Student: The target is a bacterial anti-sigma factor antagonist: MKVTTRQVDGVTILDLSGRITLGEGSVQLRDAVRDLLAKGQKQILLNLGDVNYIDSSGIGELVSAFTTVHNQGGDLKLLNLTKKVHDLLQITKLYTVFDIKDDEASAIASFAR

The starting nanobody, numbered sequentially along its chain, is: EVQLVESGGRLVRTGGSLRLSCAASGSISSIKAMGWFRQAPGKEREVVALIFVADGVTWHADFVKGRFTISRDNAKNTVYLQMNSLKPEDTAVYYCAASTPSERLGYWGQGTQVTVSS

All structures and effects on binding here are computed predictions, not measurements.

What does the binder mutation F52E do?

Tutor: Phe52, in CDR2, lies against the target's Lys93, Leu94 and Val97. Glutamate there is predicted to destabilize the complex severely, and no reliable binding pose emerges. Although it could pair with the lysine, its charge is probably costly to bury beside two hydrophobic side chains.

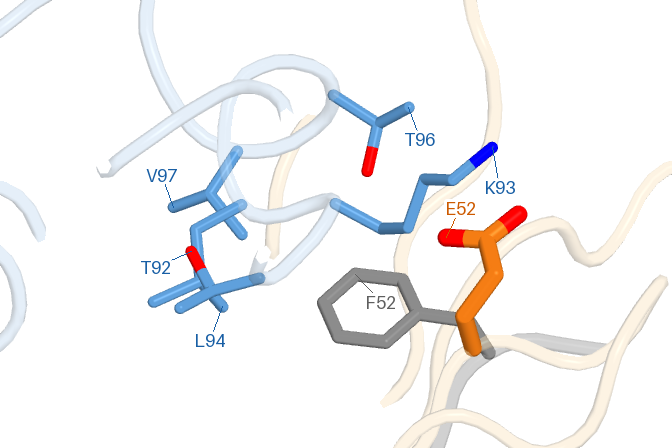
F52E near target Lys93, Leu94 and Val97, with the old side chain gray, the new one orange and target residues blue. Dashes in these pictures mark polar contacts in a single prediction; the discussion ignores those that don't recur across predictions.

Student: What about R104P, in CDR3?

Tutor: Arg104 rests on the target's Phe66 and Phe98 and hydrogen-bonds to the latter's backbone. Predicted affinity decreases sharply, leaving the binder's placement uncertain. Proline lacks both the reach and the hydrogen-bond donors, and may also distort the loop.

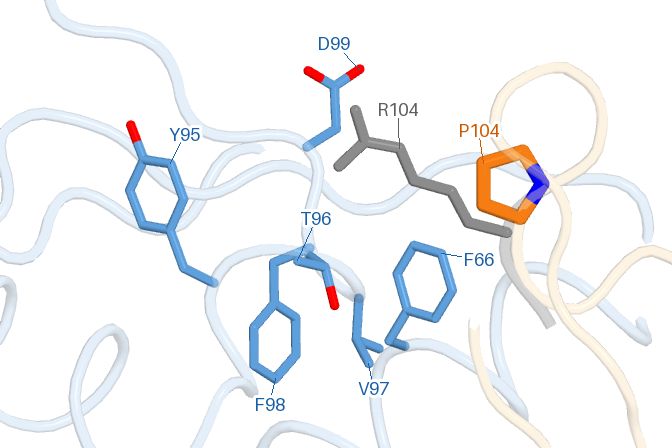
R104P overlaid on the parent's pose, near target Phe66 and Phe98.

Student: Suppose F52H is paired with V57T?

Tutor: Val57, also in CDR2, touches target Lys93, as Phe52 does. The pair is predicted to stabilize the complex, so this becomes the parent sequence for subsequent variants. His52 keeps only the Lys93 contact, while Thr57 meets target Thr92 as well as Lys93. The binder's Leu50 gains contact with target Val63 and Leu94, and its Trp59 with Leu94. Neutral polar groups may suit this edge of the hydrophobic patch, though neither mutation can be credited alone.

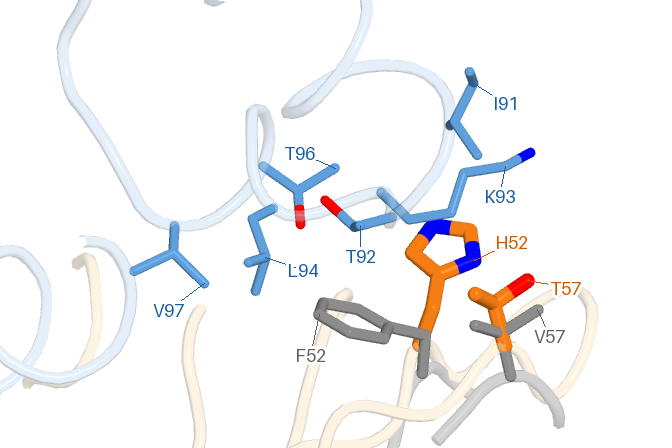
F52H and V57T beside target Thr92, Lys93 and Leu94.

Student: How do E103Y and L105V fare together?

Tutor: In CDR3, Glu103 only grazes target His70, whereas Leu105 nestles against target Phe66 and Val97. There is a large decrease in predicted affinity, with no dependable pose. Valine may be too short to fill leucine's place, but the bulky tyrosine could also contribute.

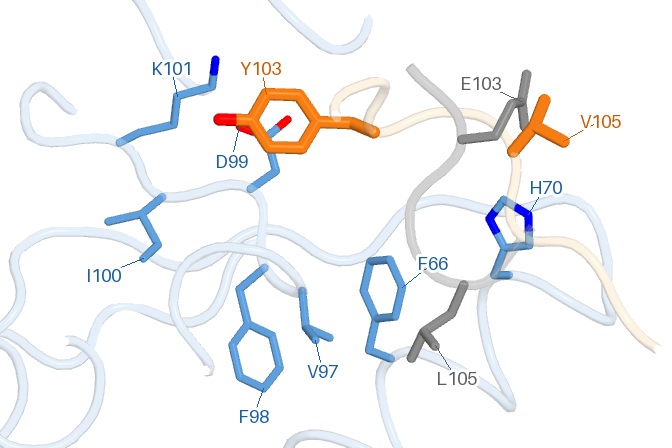
E103Y and L105V overlaid on the parent's pose, near target Phe66, His70 and Val97.

Student: And I28T with T57V?

Tutor: Ile28, in CDR1, makes no lasting contact, and Thr57 lies against target Thr92 and Lys93. This variant is predicted to destabilize the complex. Thr28 remains unengaged and Val57 keeps the same neighbors, but the binder's Leu50 loses target Leu94. Since valine and threonine are similar in shape, the missing hydroxyl may matter, although I28T cannot be excluded.

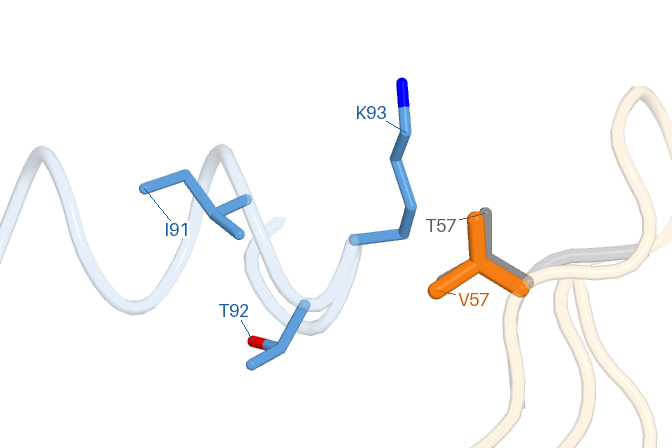
T57V beside target Thr92 and Lys93.

Student: What happens with R104K?

Tutor: In the parent sequence, Arg104 contacts target Phe66, Val97, Phe98 and Asp99, and bonds to the Phe98 backbone. Predicted affinity increases, and lysine is carried forward. It keeps that bond and trades Asp99 for target Thr96. The binder's Lys32 now touches Thr96 too, and its Ser99 hydrogen-bonds to that residue's backbone. A slimmer positive side chain may let the neighboring loops settle closer.

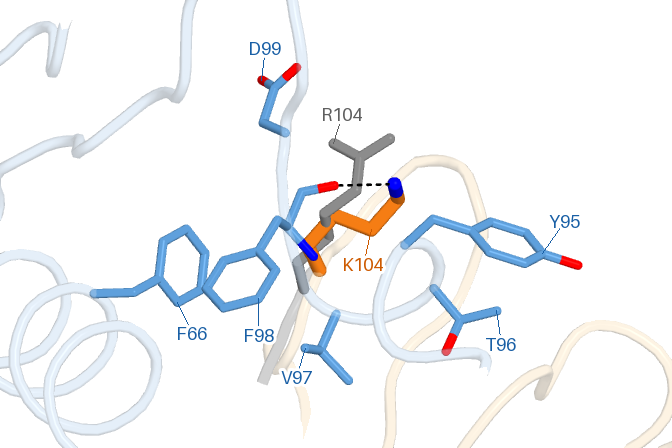
R104K among target Phe66, Thr96, Val97 and Phe98.

Student: What of T57N with W59I?

Tutor: Thr57 meets target Thr92 and Lys93, while Trp59, in CDR2, covers target Ile59, Gly60 and Leu94. These mutations are predicted to destabilize the complex greatly, and no trustworthy pose remains. Glycine leaves room on a helix for a broad ring, which isoleucine probably cannot replace. The asparagine's share is unknown.

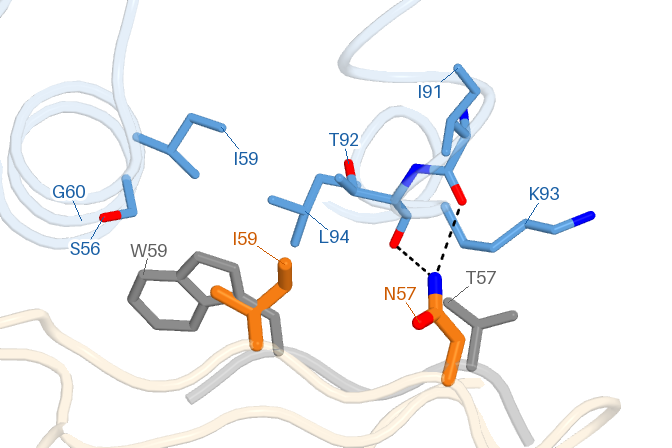
T57N and W59I near target Ile59, Gly60, Thr92 and Leu94.

Student: And D55E with W59N?

Tutor: The binder's Asp55, in CDR2, forms a salt bridge with target Lys93, and Trp59 covers the patch just described. Predicted affinity decreases steeply, again without a clear pose. Glutamate preserves the charge, so I suspect the loss of tryptophan's nonpolar surface, though a longer acid might also fit poorly.

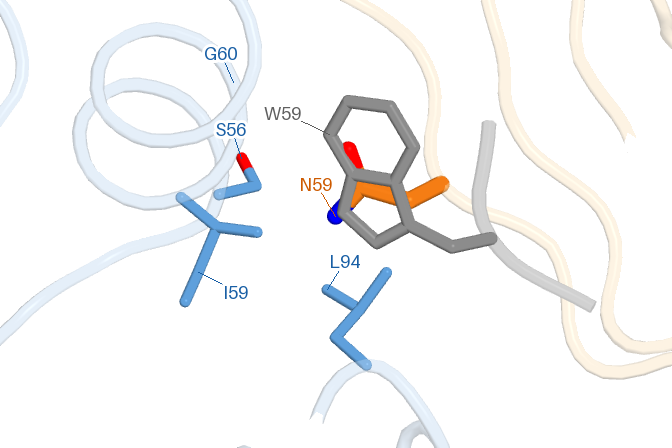
W59N near target Ile59, Gly60 and Leu94.

Student: How about K32N with K104R?

Tutor: Lys32, in CDR1, and Lys104 both touch target Thr96. Predicted affinity is about unchanged, and the parent sequence stays. Asn32 hardly reaches Thr96, Arg104 shifts back to target Asp99, and the binder's Ser99 loses its hydrogen bond. The contacts don't explain why undoing R104K costs so little here.

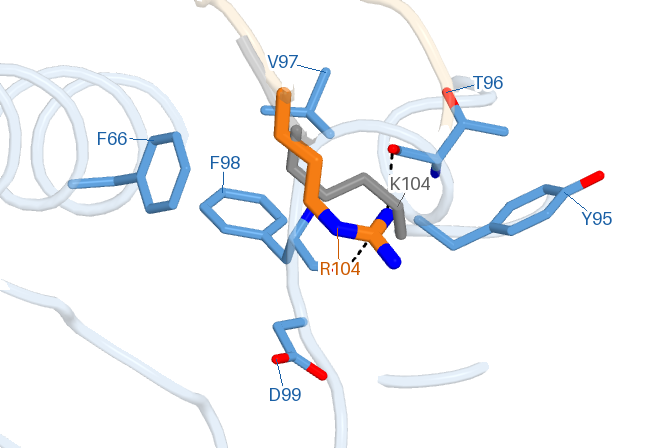
K104R near target Thr96, Phe98 and Asp99.

Student: What does D55N do alone?

Tutor: It removes the charge that pairs with target Lys93, and is predicted to destabilize the complex strongly. Asn55 still touches the lysine, but the salt bridge is gone. The binder's Lys104 gains a bond to the target's Thr96 backbone, while its Lys32 and Ser99 release that residue and its Val47 loses a backbone bond to target Ser64. With side-chain size nearly constant, charge is the likely cause.

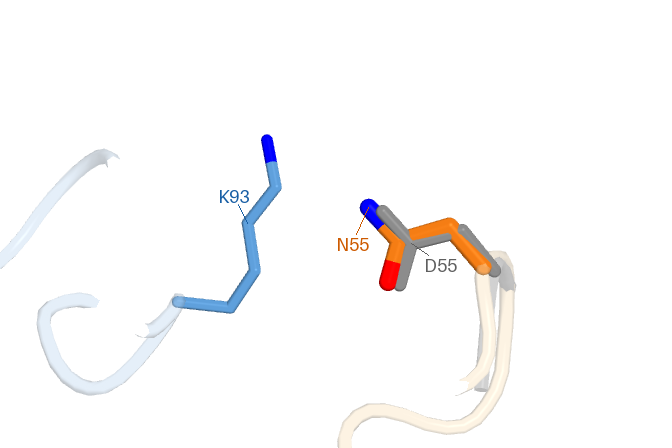
D55N beside target Lys93.

Student: What comes of K32Q with E103R?

Tutor: Lys32 leans on target Thr96, and Glu103 has no persistent partner. Predicted affinity increases, making this the parent sequence. Gln32 keeps the Thr96 contact and Arg103 has no steady partner either, so their contacts don't explain the gain. Altered charge distribution or loop shape might.

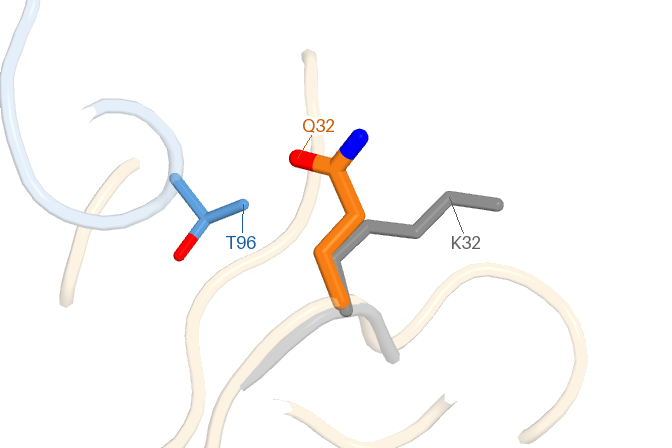
K32Q beside target Thr96.

Student: And Q32N with D55W?

Tutor: Gln32 touches target Thr96, and Asp55 pairs with target Lys93. A large decrease in predicted affinity follows. Trp55 lies against the lysine without balancing its charge, and Asn32 only brushes Thr96. The binder's Thr57 and Trp59 gain hydrogen bonds, but its Ser99 and Lys104 lose theirs. As with D55N, contact alone seems a poor substitute for the salt bridge, though Q32N may add to the loss.

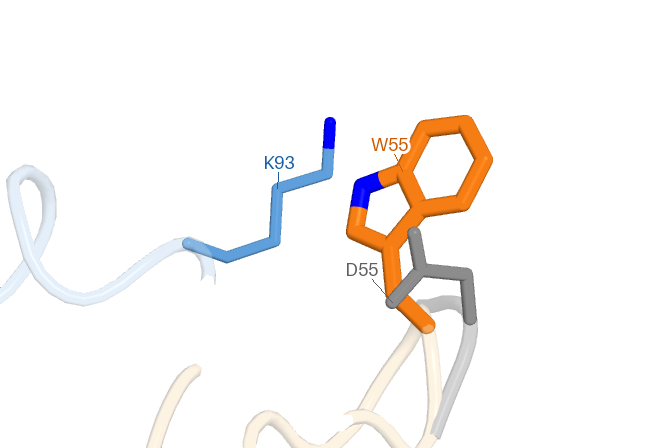
D55W beside target Lys93.

Student: What about L105R with G106D?

Tutor: Leu105 sits against target Phe66 and Val97, while neighboring Gly106 skims target His70. The combination is predicted to destabilize the complex severely, with no credible pose. Arginine would bring charge into a nonpolar spot, and replacing glycine may restrict CDR3.

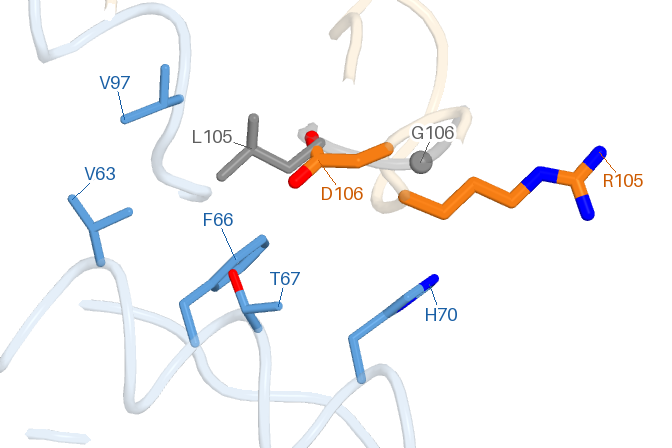
L105R and G106D overlaid on the parent's pose, near target Phe66, His70 and Val97.

Student: How does W59L with S99N turn out?

Tutor: Trp59 spans target Ile59, Gly60 and Leu94, and Ser99, in CDR3, bonds to the target's Thr96 backbone. Predicted affinity decreases greatly. Asn99 keeps that bond and adds contact with target Val97, but Leu59 no longer covers Gly60. The binder's Asp62 also approaches the target's own Asp55, and Lys104 loses its hydrogen bond. Reduced coverage and charge repulsion may outweigh the gains, including a bond from His52 to the target's Thr92 backbone.

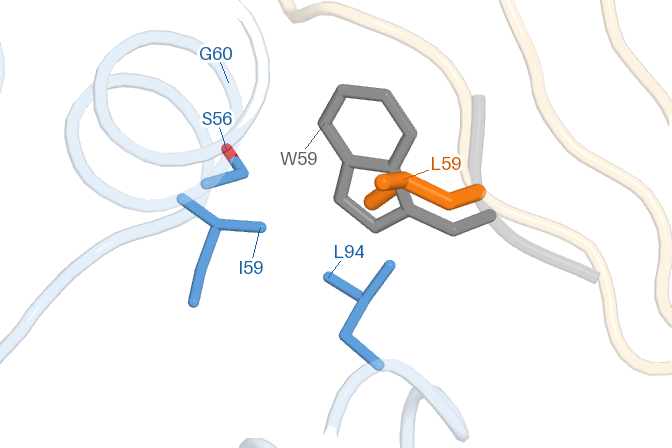
W59L near target Ile59, Gly60 and Leu94.

Student: And L50F with K104Q?

Tutor: Leu50, in CDR2, lightly touches target Val63, Leu94 and Val97. Lys104 lies along target Phe66 and Val97 through Asp99, bonding in this parent sequence to the Tyr95 backbone. The variant is predicted to destabilize the complex markedly, and its pose is unresolved. Phenylalanine may crowd the interface, while glutamine gives up a positive charge near target Asp99.

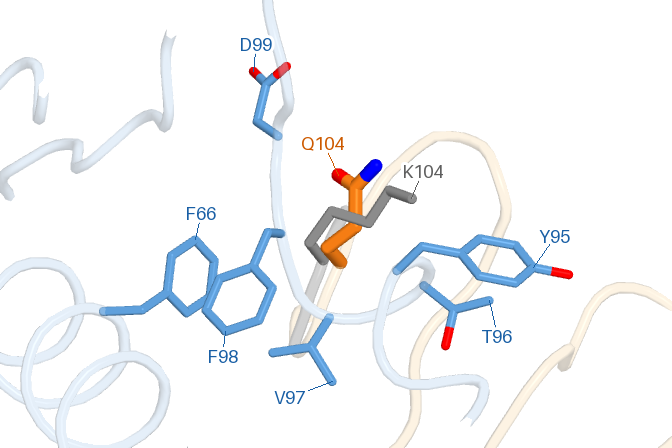
K104Q near target Phe66, Tyr95 and Asp99.

Student: What if L50I accompanies T57R?

Tutor: Leu50 has those light contacts, and Thr57 adjoins target Thr92 and Lys93. Predicted affinity decreases sharply. Ile50 fits against target Val63 and Leu94, while Arg57 trades Thr92 for a bond to the target's Ile91 backbone. The binder's Ser99 loses its bond to target Thr96, and Lys104 switches its own there. Placing arginine beside the positive Lys93 may be unfavorable, though the two mutations aren't separated.

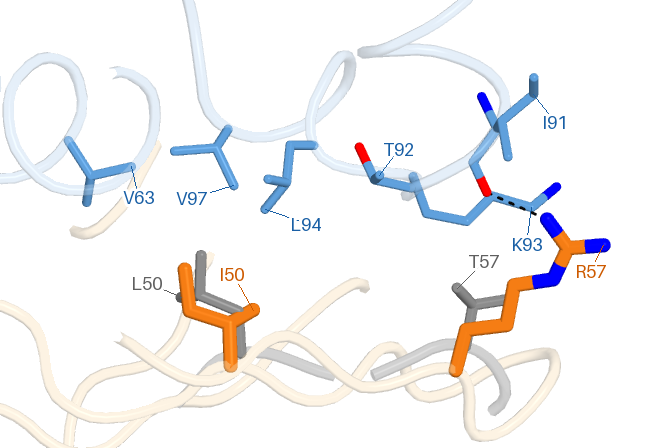
L50I and T57R near target Val63, Ile91, Lys93 and Leu94.

Student: How about Q32N with K104W?

Tutor: Gln32 meets target Thr96, and Lys104 reaches the target's Tyr95 backbone. These changes are predicted to destabilize the complex heavily, leaving no convincing pose. A rigid, neutral ring probably cannot mimic a flexible, charged chain, and shortening residue 32 may contribute.

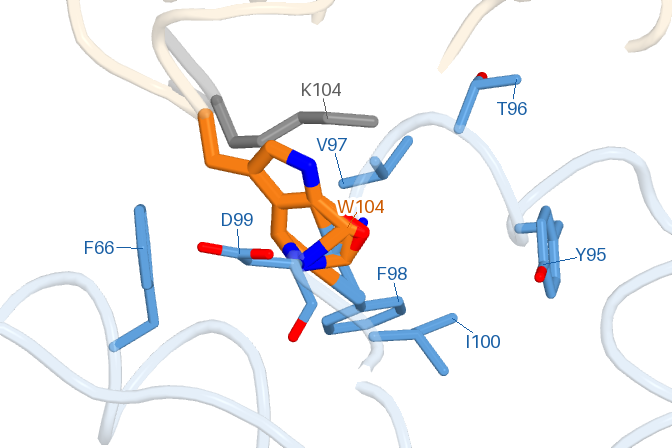
K104W near target Phe66, Tyr95 and Phe98.

Student: And Q32N with T57V?

Tutor: Gln32 contacts target Thr96, and Thr57 contacts target Thr92 and Lys93. Predicted affinity decreases by a wide margin. Val57 keeps its neighbors, but Asn32 scarcely reaches Thr96. The binder's Ser99 and Lys104 lose their bonds to the target backbone, although its Leu50 and Leu105 gain packing. Both mutations may matter, since Val57 appeared in a milder loss earlier, while Asn32 was tolerated in a different background.

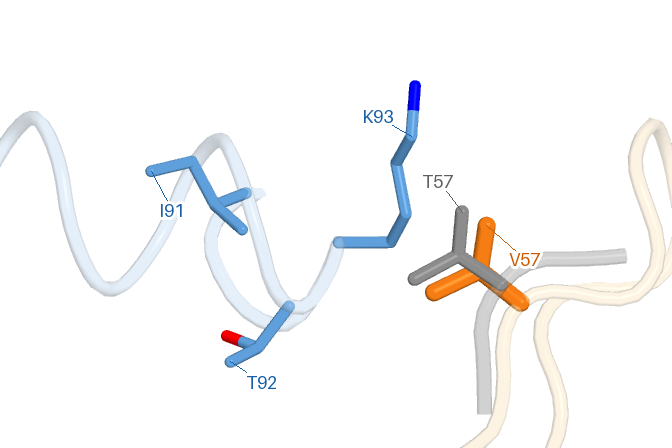
T57V near target Ile91, Thr92 and Lys93.

Student: Which variant ranks highest overall?

Tutor: The one carrying K32Q, F52H, V57T, E103R and R104K. Its predicted affinity is far above the start's, and its interface is modelled with confidence: EVQLVESGGRLVRTGGSLRLSCAASGSISSIQAMGWFRQAPGKEREVVALIHVADGTTWHADFVKGRFTISRDNAKNTVYLQMNSLKPEDTAVYYCAASTPSRKLGYWGQGTQVTVSS

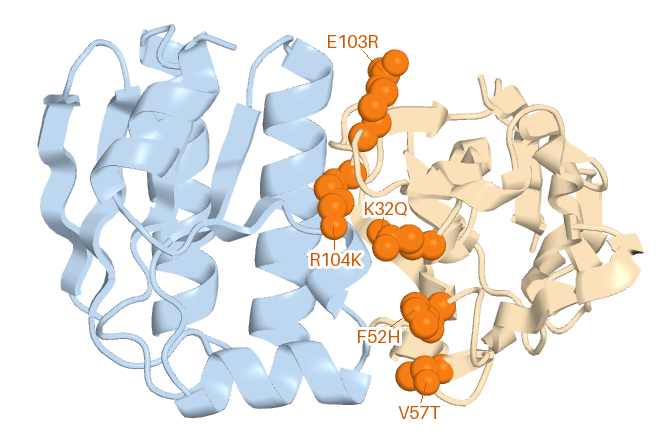
The final complex, with the target pale blue, the binder pale orange and side chains that differ from the start as orange spheres.

Student: So what does this target want from a binder?

Tutor: The predictions favor hydrophobic cover for its helices: a broad Trp59 over target Ile59, Gly60 and Leu94, and Leu105 against target Phe66 and Val97. The framework's Phe37, Val47 and Trp108 extend that cover around target Val63 and Thr67, while its Glu44 and Asp62 engage target Arg34 and Ser56, though none of these five is varied.

Around that core, they favor Asp55 pairing with target Lys93, flanked by neutral, polar His52 and Thr57. Lys104 and Ser99 supply hydrogen bonds to the target backbone, with Gln32 resting on target Thr96.

They disfavor removing the charge at binder position 55, or putting glutamate at 52 or proline at 104. On the less direct evidence of paired mutations, they also disfavor smaller side chains at 59, neutral ones at 104, and valine or arginine at 57 or 105.